Student: The target is a lasso peptide biosynthesis PqqD family chaperone from Pseudonocardiaceae: MTLRLAEHVSLTSTADGAVLLDERTSRFWQLNPTGYTVLRTLLDGGDHDQVVGLLQTSSDVDPSQISADIADVVDQLCAAQLVVRR

The starting binder is a nanobody, numbered sequentially: QVQLVESGGGSVQAGGSLRLSCAASGSISSFAVVAWFRQAPGKGREGVAVIASSTYYADAVKGRFTISQDNAKNTLYLQMNSLKPEDTAMYYCAAAFLFPSDDVLTDQSSYSYWGQGTQVTVSS

Here is the predicted structure of the unmutated complex.
Amino acid sequence: MTLRLAEHVSLTSTADGAVLLDERTSRFWQLNPTGYTVLRTLLDGGDHDQVVGLLQTSSDVDPSQISADIADVVDQLCAAQLVVRR
Amino acid sequence: QVQLVESGGGSVQAGGSLRLSCAASGSISSFAVVAWFRQAPGKGREGVAVIASSTYYADAVKGRFTISQDNAKNTLYLQMNSLKPEDTAMYYCAAAFLFPSDDVLTDQSSYSYWGQGTQVTVSS
């Protein structure tokens, strides 16, 4: 899975995770630290399995549920027009 | 698919306490927001407490209710003290991985996942 930020979207890391700014609409969107790790890793060319591995070391949640959560985060980012899949 | 299941509801007399739990099938630490909402019979659903970048409470519950989360147990809690008859409602757990920077207590449509609710009844 290859992701990139949509045009006119900027990503800023924060102490509490990250903020995505849609510069066309001036809307802000929040991610917590886990959501930022998912997004950053995928934007940097990582794949789904790499993100699952990163999140498994910090959680007792089953790997298949982690995988589903990642897919949901990506789907929500795409639906909000903040990222695009390649 | 993320599932949220509430428990801990029941009947209590005014002045009493209850602790609600919300078990999540996904990692609760992954949500940008986790929240409790409530709906009294014949009323609209309203925000009660939210954990996001900060913690937010509805004015009606400030000082009486405390939201917390236990990441090890993957559970969100609502400690309800000094309960009043007007707190009678169905209480819902809600969450989202991504949330706009709008009002977390009132923007219900931005929450992606909802539990089925647990009933709290406070008698005088």
């Amino acid at each position: 899975m290859t992701l990139r930020l949509a045009e006119h979207v900027s990503l800023t890391s924060t102490a509490d995770g990250a903020v995505l700014l849609d510069e066309r609409t001036s809307r802000f969107w929040q991610l917590n630290p886990t959501g930022y790790t998912v997004l950053r890793t995928l934007l940097d060319g990582g794949d789904h399995d790499q993100v699952v591995g990163l999140l498994q070391t910090s959680s007792d949640v089953d790997p298949s549920q982690i995988s589903a959560d990642i897919a949901d985060v990506v789907d929500q980012l795409c639906a909000a027009q903040l990222v695009v899949r390649r | 698919q993320v599932q949220l299941v509430e428990s801990g509801g029941g009947s209590v007399q005014a002045g009493g306490s209850l602790r609600l739990s919300c078990a999540a099938s996904g990692s609760i630490s992954s949500f940008a927001v986790v929240a409790w909402f409530r709906q009294a019979p014949g009323k609209g659903r309203e925000g009660v407490a939210v954990i996001a970048s900060s913690t937010y409470y509805a004015d009606a519950v400030k000082g009486r209710f405390t939201i917390s989360q236990d990441n090890a147990k993957n559970t969100l809690y609502l400690q309800m003290n000094s309960l009043k008859p007007e707190d009678t409602a169905m209480y819902y757990c809600a969450a989202a991985f991504l949330f706009p920077s709008d009002d977390v207590l009132t923007d219900q449509s931005s929450y992606s996942y909802w539990g089925q609710g647990t009933q709290v009844t406070v008698s005088s």

Tutor: Nothing here is measured in a lab; the structures are computed, and each effect is judged from the predicted interface.

Student: The first design makes G26→Y and F31→Y in the binder's CDR1. G26 grazes target Q65 and D69, while the backbone of F31 hydrogen-bonds to target N32. What happens?

Tutor: Predicted affinity falls, and the starting design remains the incumbent. The variant has no reliable placement on the target, so contacts cannot explain the loss. Swapping glycine for a large ring may restrict the loop, but either mutation could be responsible.

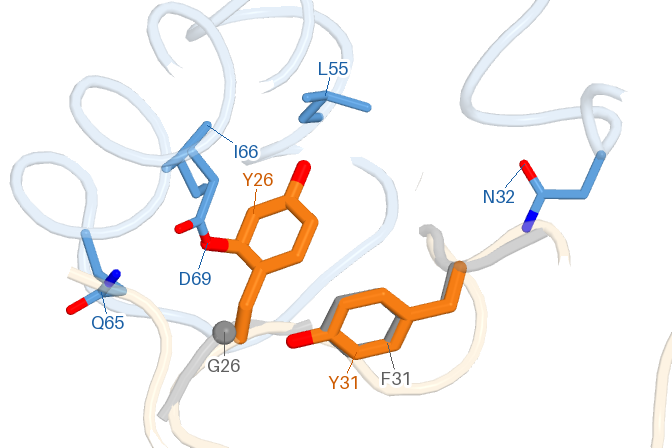
G26→Y and F31→Y near target N32, Q65 and D69, with old side chains gray, new ones orange and target residues blue. Dashes in these pictures mark polar contacts in a single prediction; the text follows the consensus of the predictions, so the two can differ.

Student: What about F97→S with P100→V in CDR3? F97 lies against D69, D72, V73 and Q76 on a target helix, and P100 rests on target W29.

Tutor: The modelled interaction gets much weaker, and both are dropped. No convincing pose emerges. Serine probably cannot cover the helix as a ring does, though the valine may share the blame.

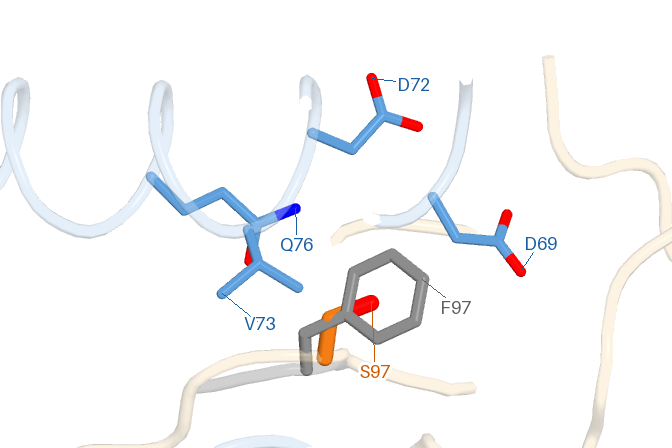
F97→S laid onto the earlier design's pose, beside target D69, D72, V73 and Q76.

Student: And F97→H alone, starting from those same helix contacts?

Tutor: It is predicted to bind more tightly and becomes the incumbent. H97 keeps target D72, V73 and Q76, gives up D69, and adds a hydrogen bond from its backbone to Q76. In this version of the loop, a smaller, more polar ring may settle better on a largely polar surface while still covering V73.

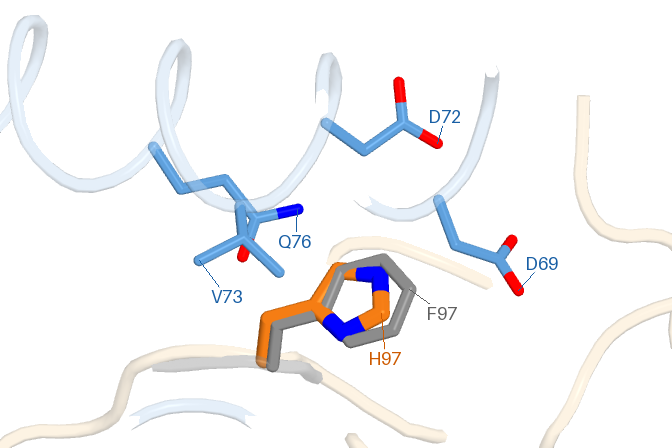
F97→H with target D69, D72, V73 and Q76.

Student: Next come S53→I in CDR2 and S101→Q in CDR3. S53 brushes target D16 and Q30. S101 sits against target F28, bonding to its backbone through both main chain and side chain.

Tutor: The pair is predicted to be neutral, so the incumbent stays. I53 makes fuller contact with D16 and Q30. Q101 keeps the packing and main-chain bond with F28, but its side chain now bonds to Q30. That looks like an even trade, and isoleucine may gain little against polar neighbors.

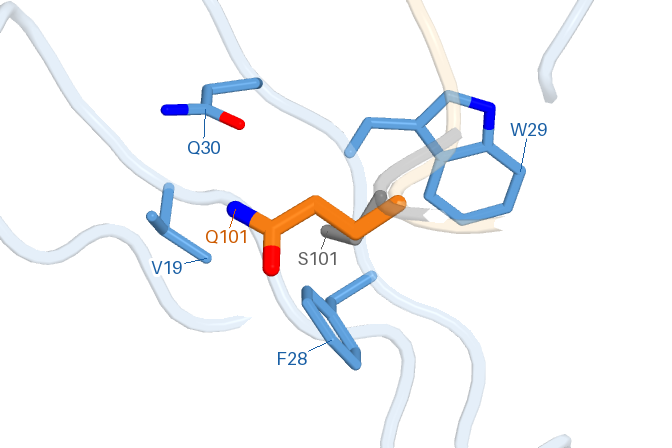
S101→Q with target V19, F28, W29 and Q30.

Student: How does F31→M fare, given that F31 holds target N32 through its backbone?

Tutor: Predicted affinity holds steady, and the mutation is not kept. M31 makes the same bond, which needs no aromatic ring. Elsewhere, binder N74 meets target V61, H97 loses target D72 and its bond to Q76, and L98 leaves target L31, all without a net effect.

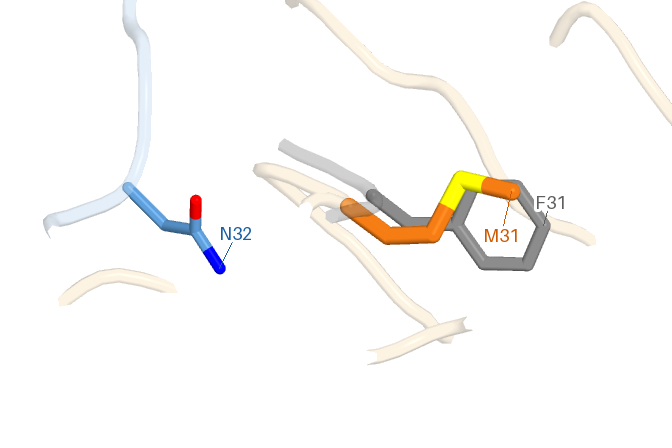
F31→M beside target N32.

Student: Suppose F31→S comes with Y113→R. F31 has that backbone bond to target N32, and Y113 in CDR3 hydrogen-bonds to target D72.

Tutor: That is predicted to be strongly deleterious and is discarded. Arginine could pair with aspartate in principle, but there is no dependable pose to show it. The tyrosine ring or the bulk at binder position 31 may help support the loops; this design cannot separate the two.

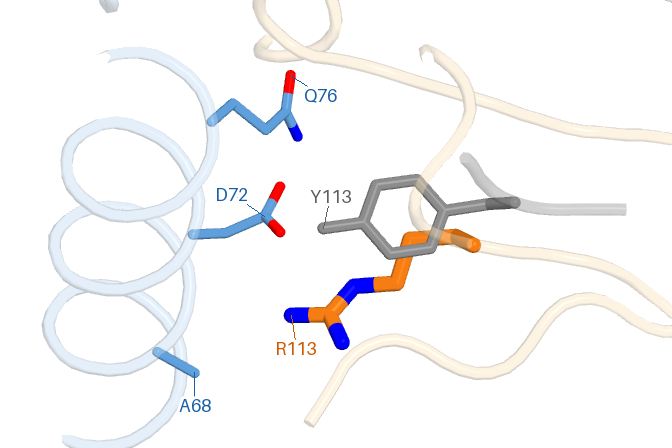
Y113→R near target A68, D72 and Q76.

Student: What does P100→V do by itself, where the proline leans on target W29?

Tutor: The design is predicted to bind more weakly, so proline stays for now. V100 still touches W29, and binder F99 gains contact with target Q30, but L98 loses target L82. A side chain branching so near the backbone may shift the loop and unseat that leucine.

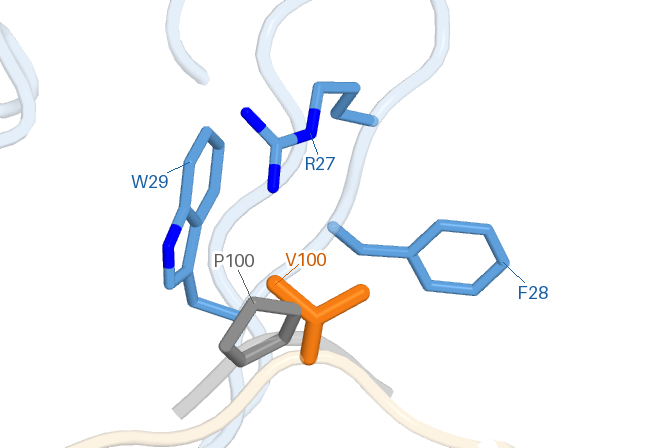
P100→V with target R27, F28 and W29.

Student: Now take L98→F and F99→L. L98 nestles among target W29, L31, L77 and L82, and F99 pairs backbone to backbone with target Q30.

Tutor: Predicted affinity falls sharply, and neither is adopted. The complex is too uncertain to read contacts from. Those target residues form a hydrophobic pocket that plausibly fits leucine but not a wider, rigid ring, although L98→F is not tested alone.

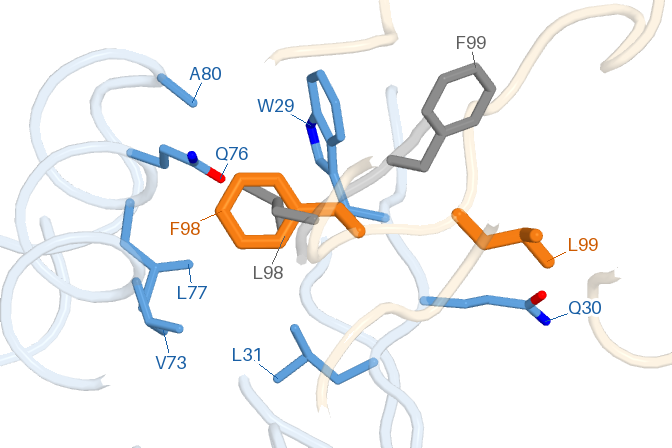
L98→F and F99→L with target W29, Q30, L31, L77 and neighboring helix residues.

Student: What if F99→L is paired with P100→G? F99 has its backbone bond to target Q30, and P100 its contact with target W29.

Tutor: The modelled interaction gets stronger, making this the incumbent. L99 retains the backbone bond and also packs against Q30, while G100 only skims target R27, F28 and W29. Glycine may let the loop lie more comfortably along that strand, though the credit belongs to the pair. Since L99 is acceptable here, L98→F looks the likelier cause of the previous loss.

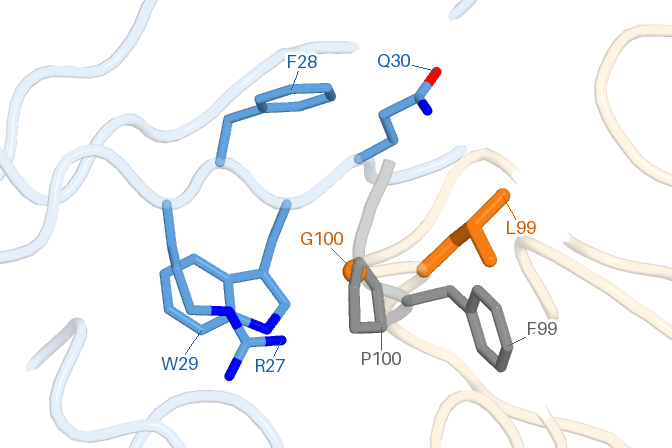
F99→L and P100→G along target R27, F28, W29 and Q30.

Student: Then there is S53→Y with D102→V. S53 now touches target D16, and D102 in CDR3 lightly contacts target F28 and Q30.

Tutor: These are predicted to be harmful together and are left behind. Y53 lies against D16 and Q30 and hydrogen-bonds to the backbone of target L31, whereas V102 makes no lasting contact. Losing an exposed charge may cost more than tyrosine adds, but the contacts do not settle it.

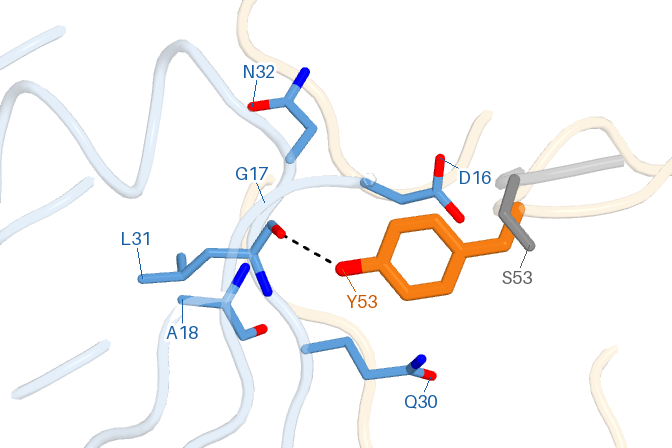
S53→Y with target D16, Q30, L31 and N32.

Student: How about A32→S in CDR1 and S112→Y in CDR3? Binder A32 sits on target L31, and S112 hydrogen-bonds to target Q76.

Tutor: Predicted affinity drops, leaving the incumbent unchanged. S32 stays on L31 and adds a bond to the backbone of target N32. Y112 presses on Q76 without the hydrogen bond, and binder L98 also reaches Q76. The lost bond, or a hydroxyl beside hydrophobic L31, could account for the decline.

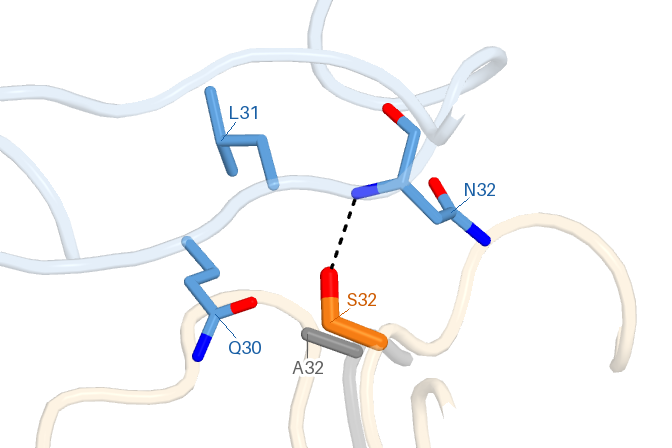
A32→S with target Q30, L31 and N32.

Student: Consider S27→I in CDR1 with G100→F. S27 is just within reach of target V61 and D69, as G100 is of target R27, F28 and W29.

Tutor: This design is predicted to bind far more weakly and is set aside. Yet I27 packs against target L55, V61 and I66 and makes a backbone bond to D69, while F100 covers R27 and W29. Binder S112 loses its bond to target Q76. The added bulk may displace the loops, so extra contact need not mean a better fit.

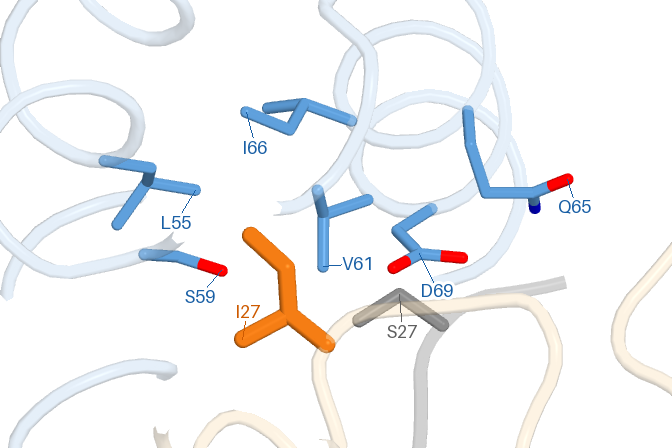
S27→I with target L55, V61, I66 and D69.

Student: What follows from A96→S and S101→P in CDR3? A96 hardly reaches target Q76, and S101 at this point has no consistent partner.

Tutor: Predicted affinity rises, and both join the incumbent. S96 hydrogen-bonds to Q76, and P101 rests against target R27 and W29. Binder L98 gains Q76 and D102 forms a salt bridge with R27, while S53 loses target D16. Proline may steady the turn and position D102 as serine adds a bond at the helix, but their shares are unknown.

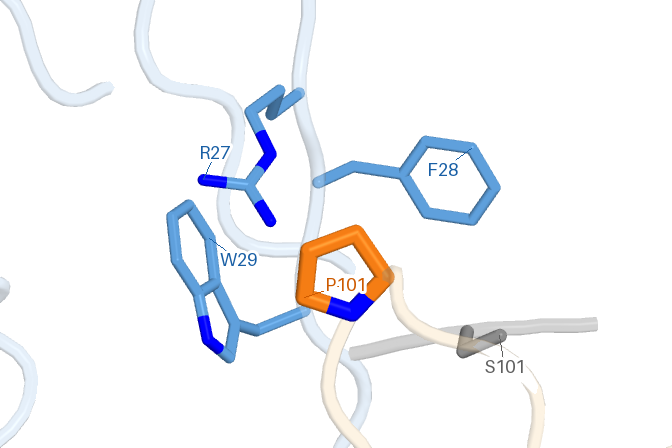
S101→P with target R27, F28 and W29.

Student: And H97→T with L99→Y? H97 covers target D72, V73 and Q76, with a backbone bond to Q76. L99 packs on target Q30 and pairs with its backbone.

Tutor: The combination is predicted to be very harmful and is not retained. T97 leaves the helix and makes a backbone bond with target N32. Y99 keeps the Q30 contacts and adds a hydrogen bond there. Binder S30 also bonds to N32, but A32 loses target L31. As with serine at 97, the missing ring is a likely cause, though again a second mutation clouds it.

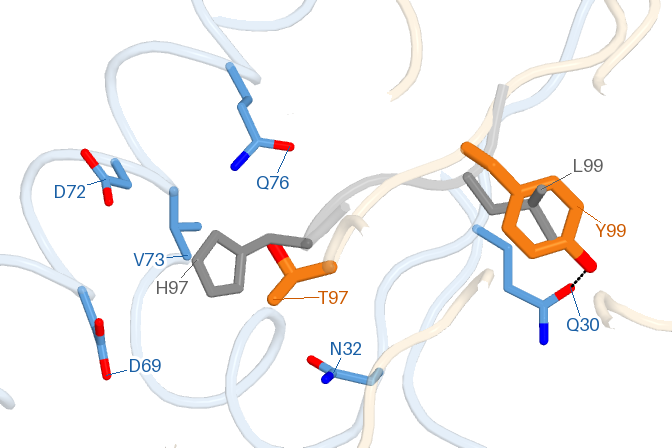
H97→T and L99→Y with target Q30, N32, D72, V73 and Q76.

Student: What of S53→T, where the serine now only grazes target Q30?

Tutor: It is predicted to be harmless but no help, so serine remains. T53 makes only glancing contact with target D16 and Q30. An extra methyl at the rim of the interface probably has little to grip.

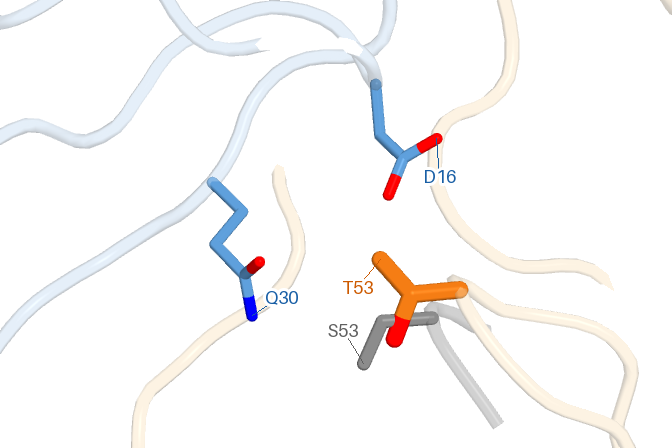
S53→T near target D16 and Q30.

Student: How do S29→T and H97→F compare? The backbone of S29 in CDR1 bonds to target N32 and T34, and H97 holds target D72, V73 and Q76.

Tutor: The modelled interaction is about as strong as before, and the incumbent stands. T29 keeps only the N32 bond, and binder S30 gains one to N32. F97 retains histidine's contacts, including the backbone bond to Q76, and adds target D69. Histidine's earlier advantage may depend on the surrounding loop, or S29→T may mask it.

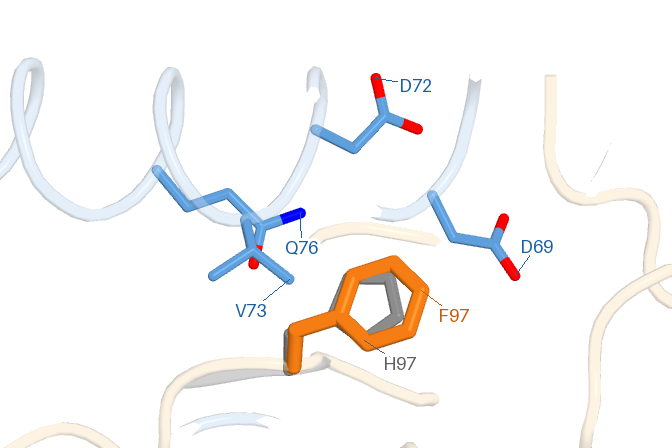
H97→F with target D69, D72, V73 and Q76.

Student: Which design is best overall?

Tutor: The incumbent, carrying A96→S, F97→H, F99→L, P100→G and S101→P, all in CDR3. It is predicted to bind far more tightly than the start, with moderate confidence in the interface. Its sequence is: QVQLVESGGGSVQAGGSLRLSCAASGSISSFAVVAWFRQAPGKGREGVAVIASSTYYADAVKGRFTISQDNAKNTLYLQMNSLKPEDTAMYYCAASHLLGPDDVLTDQSSYSYWGQGTQVTVSS

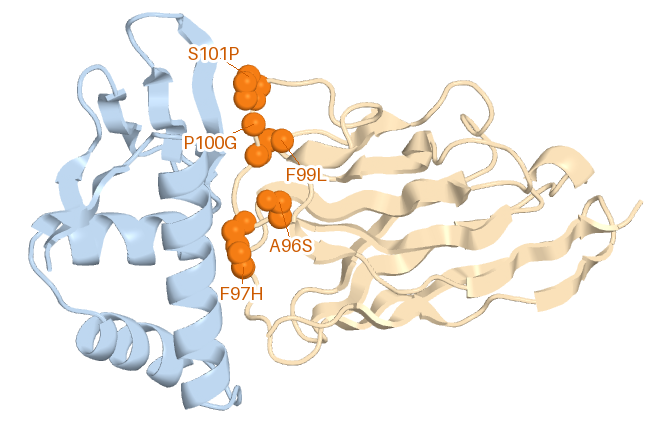
The whole final complex, with the target pale blue, the binder pale orange and side chains that differ from the start as orange spheres.

Student: So what does this target want from a binder?

Tutor: The predictions favor a CDR3 that spans the target's strand and helix. Leucine at binder 98 fills the pocket of target W29, L31, L77 and L82, and a ring at 97, histidine or phenylalanine, covers target D72, V73 and Q76. Serines at 96 and 112 bond to Q76, and tyrosine at 113 bonds to D72. Along the strand, they favor leucine at 99 pairing with target Q30, glycine at 100, proline at 101 against target R27 and W29, and aspartate at 102 to meet R27. CDR1 supplies backbone bonds to target N32 and T34, with binder A32 on target L31 and I28 on target I66.

They disfavor valine at binder 100. With less certainty, because these mutations come in pairs, they also argue against small ringless residues at 97, phenylalanine at 98 or 100, added bulk at 26 or 27, and replacing D102, S112 or Y113. Enlarging binder 53 shows no predicted benefit.